Shaping a nanobody against SecB

How does a binder grip a surface where oily side chains lie among charged and polar ones? This site on the protein-export chaperone SecB from Enterococcus faecalis is such a surface, made largely of strands. Covering its leucines and tyrosines can pay, but polar groups that lose their water need new partners. The structures and outcomes here are all computed, so every statement about binding is a prediction rather than a measurement.

The target: MATITFKEYYLDKITYKENENYNQESENPLKISTNFNSDILFSKDNVLVSIEAELGDFGDEDCPFKLEVSLNGYFKYTVDKDDSNDVEQLKQLVTQNALAILYPYLRNVVSDVTLKSNRFPAYILPVMNIAELMKKKDSIKIYDIEDLKSND

The starting nanobody: QVQLVESGGGLVQPGGSLRLSCAASGRDNELSSVPFMAWFRQAPGQGLEAVATILKIYGPNYYADSVKGRFTISRDNSKNTLYLQMNSLRAEDTAVYYCAAFSFFRSSKFYWGQGTLVTVSS

Here is the predicted structure of the unmutated complex.
């Protein structure tokens, strides 16, 4: 069994820019595409997680802006000695839990930034299983410093 | 692109001390996205060994058992510089020491320095 402990997160990057191609005369609903990416580094019992959201597409005249937000999270995990038969499955479970913990913070940052633009309604990321969505889209990459020992 | 340059290696007697430095350079947005740095070493005929690791944010540093209590890793984020203070050096500490950084910027990857040789010999 693996136990994950959330230690801290911090904002890494925010970029917000209005879409110059946005048709202000349009009566169409606003269109805001979303993409997520995550990278995870395992370093001994440390887990460093980056989760990035990209909102919007400058090529869409119904899209009001483009927003990129990246958060980094720091976690620790522990493994019971008698439960370490499949290291890769363990990393997947730790990754899923870490992303589930970080996603609400990402939602808060996105809503705060879009609200503070004072130009368009605040955008609120939906409640969902973010880890399952990202796994299906193959947007999670896992790294481990132990893999570097054989690269020489 | 992040570039790492080590310095401070050299010849030292057993029991002596040495301080390694690793200067990181690159674009500001790339350097700000380096949450993890580490020192690795490679003795002749051996694989790479993780000597010490440090996080950008608060957290305990990691040390290999062979250096715990003797080596201290630190980083100065304002200067983008990583340090390794090596005390009570032993012959088995003889190796090429490499600075490494992990970046989440765009395509996450490790960056490596060229290495600096530390020789501990009478």
């Amino acid at each position: 069994m693996a136990t994950i402990t959330f230690k801290e997160y911090y904002l890494d990057k925010i970029t917000y820019k209005e879409n110059e191609n946005y048709n202000q005369e349009s009566e169409n609903p606003l269109k805001i595409s979303t993409n997520f990416n995550s990278d995870i580094l395992f370093s001994k019992d440390n887990v460093l997680v980056s989760i990035e959201a990209e909102l919007g597409d400058f090529g869409d005249e119904d899209c009001p802006f483009k927003l990129e937000v990246s958060l980094n999270g720091y976690f620790k995990y522990t493994v019971d000695k008698d439960d370490s038969n499949d290291v890769e499955q363990l990393k997947q479970l730790v990754t899923q839990n870490a992303l589930a913990i970080l996603y609400p913070y990402l939602r808060n940052v996105v809503s705060d930034v879009t609200l503070k633009s004072n130009r368009f309604p605040a955008y609120i990321l939906p409640v969902m299983n973010i880890a399952e969505l990202m796994k299906k889209k193959d947007s999670i990459k896992i790294y481990d410093i132990e893999d570097l020992k054989s690269n020489d | 692109q992040v570039q790492l340059v080590e310095s401070g290696g050299g010849l030292v007697q057993p029991g002596g001390s040495l301080r390694l430095s690793c200067a990181a350079s690159g674009r500001d947005n790339e350097l700000s996205s380096v949450p993890f740095m580490a020192w690795f070493r490679q003795a002749p005929g051996q694989g790479l060994e993780a000597v010490a690791t440090i996080l950008k944010i608060y957290g305990p540093n990691y040390y290999a058992d062979s250096v715990k209590g003797r080596f201290t890793i630190s980083r100065d984020n304002s200067k983008n510089t990583l340090y390794l203070q090596m005390n009570s050096l032993r012959a088995e500490d003889t190796a090429v020491y490499y600075c490494a950084a992990f970046s989440f910027f765009r395509s996450s990857k490790f960056y490596w320095g060229q290495g600096t040789l530390v020789t501990v010999s009478s």

Numbering runs sequentially along each chain, without an antibody scheme. Each mutant is made from, and compared with, the best design so far.

What happens with L55N, in the binder's CDR2 loop?

Prediction: It comes out far behind. L55 rests against target L48 and Y74, whereas the mutant cannot be placed reliably. A polar amide is probably a poor substitute for leucine on this oily patch.

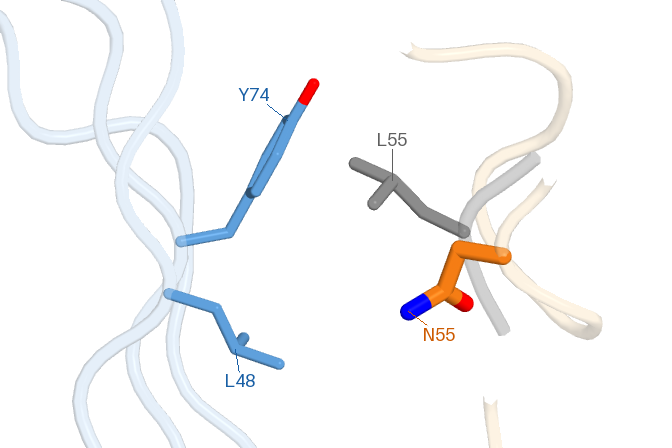
L55N with target L48 and Y74, showing the old side chain in gray, the new in orange and target residues in blue. Each close-up shows one of several predicted models, with close polar atoms joined by dashes; only those that persist from model to model count as bonds in the text.

What about P35G/F110Y, in CDR1 and CDR3?

Prediction: The pair lands far behind. Originally P35 touches target L48, and F110 meets target L41 and L148; the mutant's placement is uncertain. Glycine may loosen the loop, or the hydroxyl may sit badly among leucines, but the effects cannot be separated.

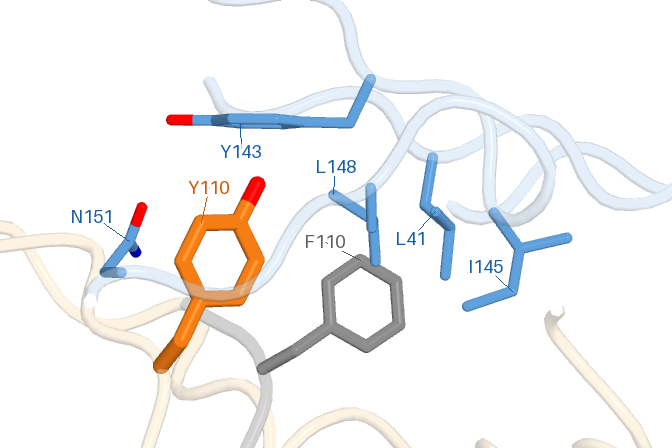
F110Y with target L41, Y143, I145, L148 and N151.

How does F110L fare on its own?

Prediction: Leucine comes out behind, so the starting design stays. No dependable arrangement emerges, although a smaller side chain plausibly covers target L41 and L148 less well than the ring.

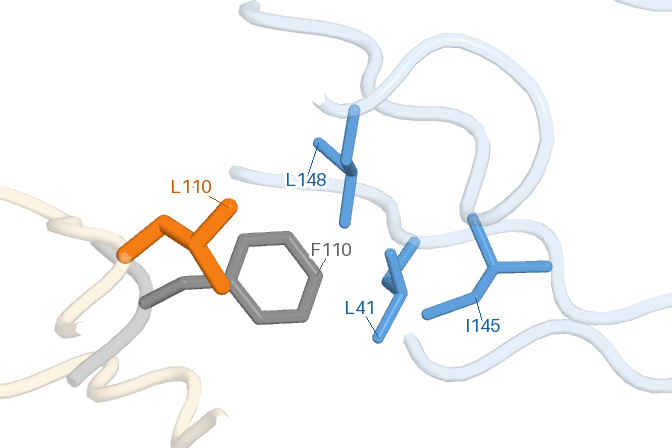
F110L with target L41, I145 and L148.

What follows from F36W/I57V, in CDR1 and CDR2?

Prediction: This mutant comes out far ahead and becomes the best design so far. W36 keeps phenylalanine's contacts with target L41, S43, L48 and I145, and adds a hydrogen bond to S43. V57, like isoleucine, lies against target E8, Y10 and Y74. Tryptophan's broad ring and NH donor seem suited to a serine amid oily neighbours, but neither change is tested alone.

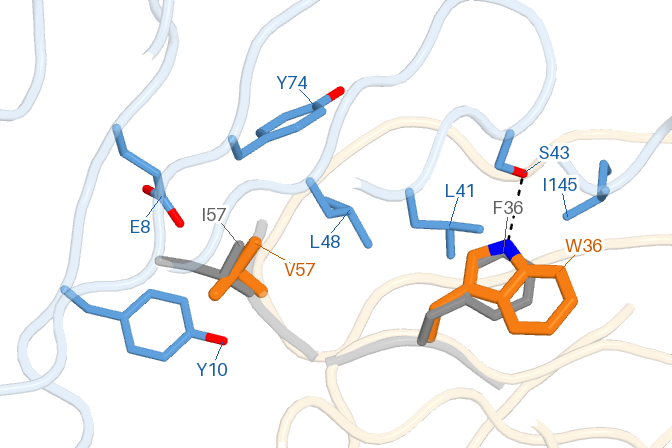
F36W/I57V with target E8, Y10, L41, S43, L48, Y74 and I145.

What does K109G do in CDR3?

Prediction: Glycine comes out ahead and is carried forward. K109 forms a salt bridge with target D39 and leans on Y143, which G109 only grazes. However, binder S108 gains a hydrogen bond to Y143, and binder F110 reaches target I145. Glycine may let its neighbours settle, outweighing both the lost bridge and a new approach of binder R106 to the similarly charged target K13.

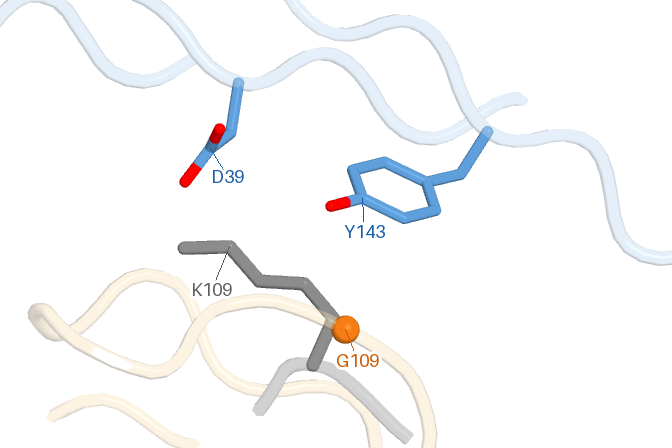
K109G with target D39 and Y143.

Where does Y58I, in CDR2, leave the design?

Prediction: It comes out about level, and Y58 stays. Either side chain merely brushes target Y74, so this position seems to contribute little. Binder R106 moves away from target K13 without evident benefit.

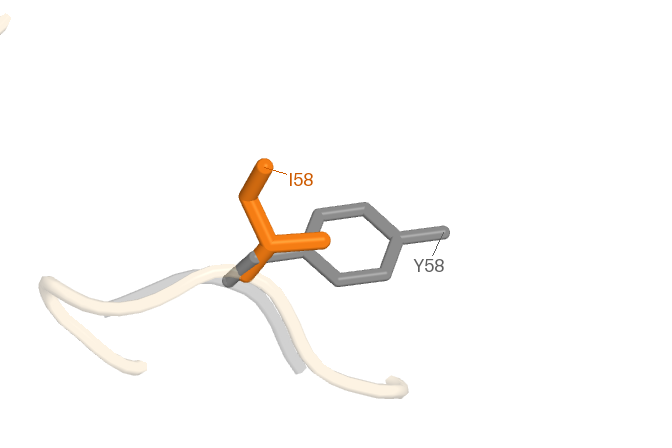
Y58I, with no target residue near enough to draw.

And F105G, in CDR3?

Prediction: The change puts the design ahead and is kept. F105 hardly reaches target K13, while G105 hydrogen-bonds through its backbone to target D39. Binder S108 adds a backbone hydrogen bond to target Y143, and binder R106 leaves the vicinity of K13. Shedding an underused ring probably lets the main chain approach polar partners.

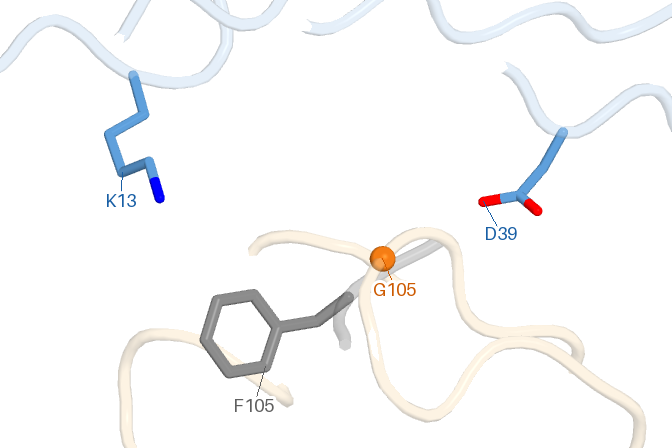
F105G with target K13 and D39.

How does K56L/F102M, spanning CDR2 and CDR3, compare?

Prediction: It falls behind. L56 settles against target Y10, which lysine only skims, and M102 retains the ring's contacts with target L41 and Y143. Binder F104 gains target L41, while binder P35 loses target L48. Flexible methionine may fit less snugly than phenylalanine, but either change could be responsible.

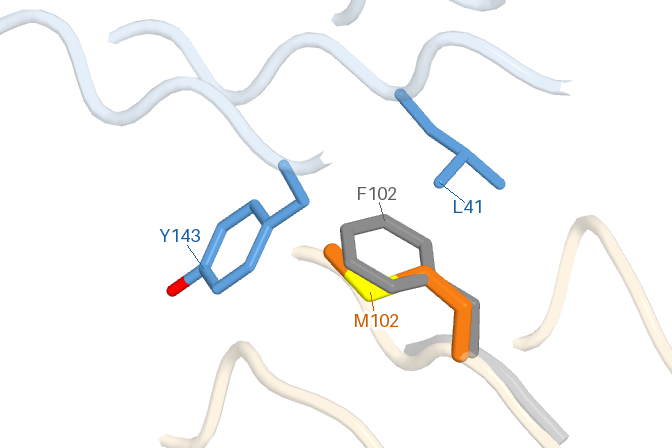
F102M with target L41 and Y143.

What is the effect of F104Y, in CDR3?

Prediction: The two designs finish roughly even, so F104 remains. Both rings cover target D39, L48, V49, S50 and N72. Tyrosine adds a hydrogen bond to the V49 backbone, and binder S32 gains one to target D12. Perhaps these bonds only repay the cost of taking polar groups out of water.

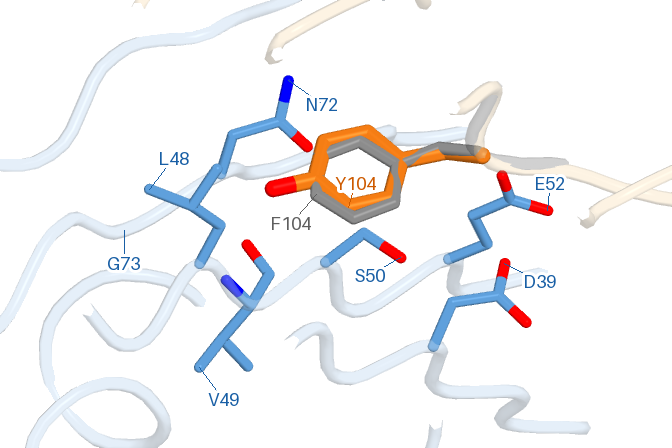
F104Y with target residues including D39, L48, V49, S50 and N72.

What would you expect from F102I?

Prediction: Isoleucine comes out behind. It still touches target L41 and Y143, but binder F104 trades target N72 for L41, and binder S108 loses its backbone hydrogen bond to Y143. A branched side chain in place of a flat ring appears to disturb the surrounding loop.

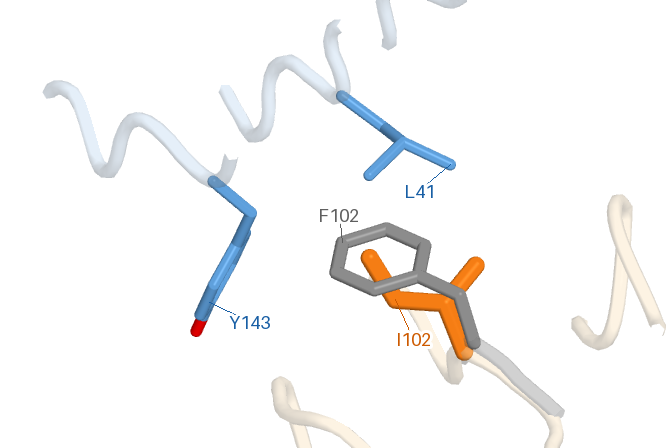
F102I with target L41 and Y143.

How about P35L/S108L, in CDR1 and CDR3?

Prediction: The result is about a tie, and neither change is kept. Binder position 35 shifts from target L48 to N72, and L108 replaces serine's hydrogen bonds to target D39 and Y143 with packing. Binder S33 loses its hydrogen bond to target D12, while binder W36 and F104 lose target L48 and V49, respectively. New packing may compensate, but the contacts do not readily explain the tie.

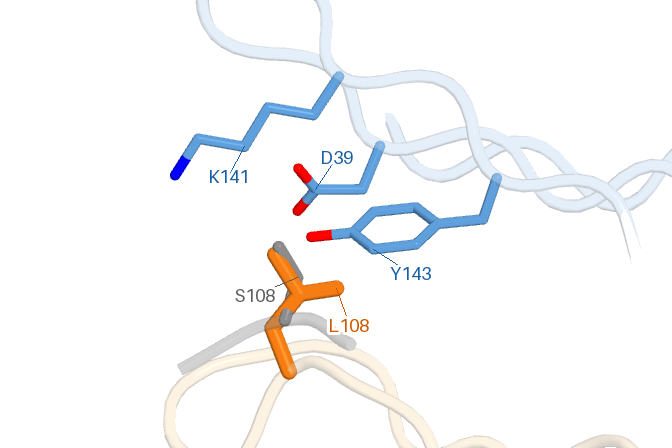
S108L with target D39, K141 and Y143.

Where does F104L place?

Prediction: Far behind the best design so far. Leucine keeps target D39 and S50 but gives up L48, V49 and N72, and binder S108 loses its backbone bond to target Y143. Since tyrosine is tolerated here, the breadth of an aromatic ring seems to be what matters.

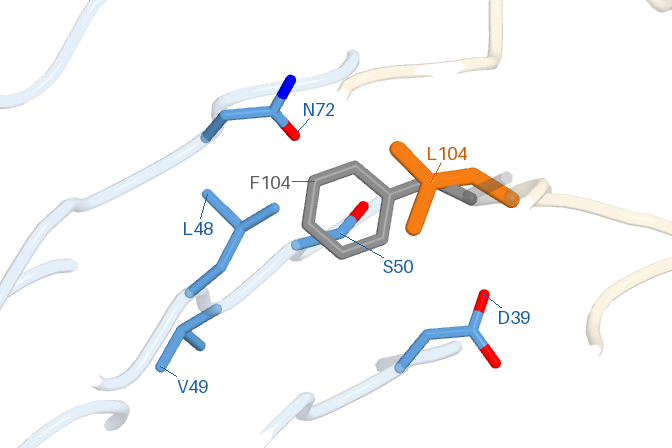
F104L with target D39, L48, V49, S50 and N72.

What does F102Y bring?

Prediction: This mutant ends up behind. The ring still meets target L41 and Y143, but the hydrogen bonds from binder G105 to target D39 and from binder S108 to Y143 disappear. The binder's own framework L48 gains a backbone bond with target K149, and binder L55 reaches target N46, without making up the difference. Accommodating the hydroxyl may displace CDR3.

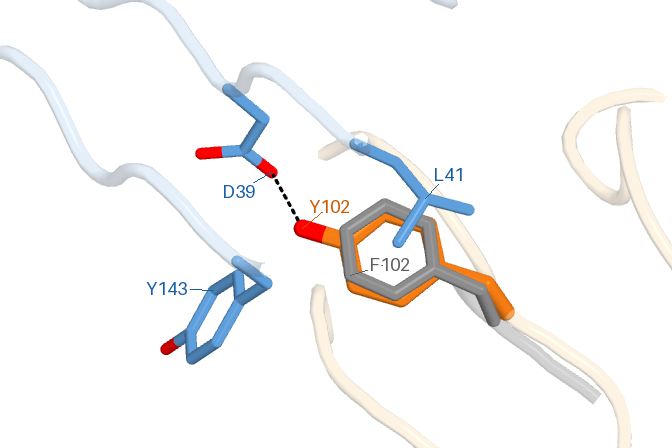
F102Y with target D39, L41 and Y143.

How does the design respond to G109L?

Prediction: It drops far behind. Glycine lightly touches target Y143, whereas leucine finds no lasting partner on the target, and binder S108 loses a hydrogen bond to Y143. With lysine also behind glycine, this position probably needs minimal bulk or glycine's backbone freedom.

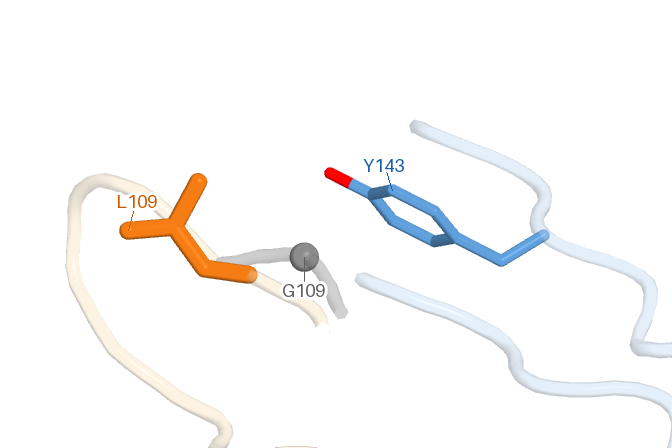
G109L with target Y143.

What happens with F110V?

Prediction: Valine comes out behind. F110 spans target L41, Y143, I145 and L148, while V110 reaches only L148. As with leucine here, the side chain seems too small for the hydrophobic patch.

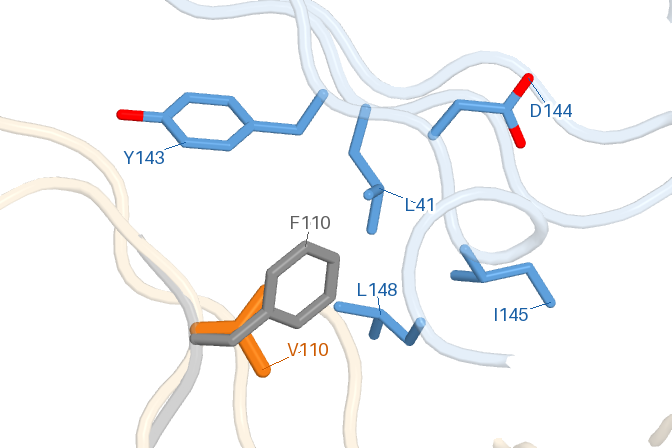
F110V with target L41, Y143, D144, I145 and L148.

The best design overall carries F36W/I57V/F105G/K109G. It comes out far ahead of the start in the prediction, with a confidently modelled interface.

Its sequence: QVQLVESGGGLVQPGGSLRLSCAASGRDNELSSVPWMAWFRQAPGQGLEAVATILKVYGPNYYADSVKGRFTISRDNSKNTLYLQMNSLRAEDTAVYYCAAFSFGRSSGFYWGQGTLVTVSS

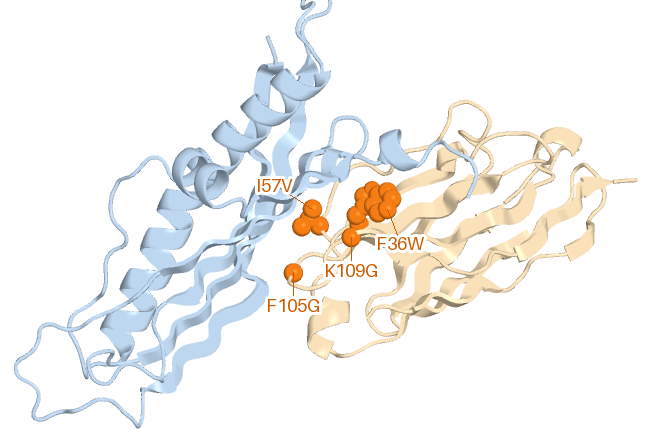
The final complex, with the target pale blue, the binder pale orange and side chains that differ from the start as orange spheres.

What, then, does this target want? The predictions favor broad aromatic side chains over its oily residues. On the binder, that means phenylalanine at 102 against target L41 and Y143, phenylalanine at 110 extending to target I145 and L148, and phenylalanine or tyrosine at 104 across the strands. They also favor leucine at binder position 55, over target L48 and Y74, and the pairing of V57 with W36, whose ring hydrogen-bonds to target S43.

Between the CDR3 rings, the predictions favor glycine at 105 and 109, apparently so that the loop can hydrogen-bond to target D39 and Y143. They argue against a polar amide at 55, smaller aliphatic replacements for those rings, a hydroxyl on the ring at 102 and bulk at 109. An extra salt bridge or hydrogen bond does not by itself promise stronger predicted binding, because the rest of the loop must still fit.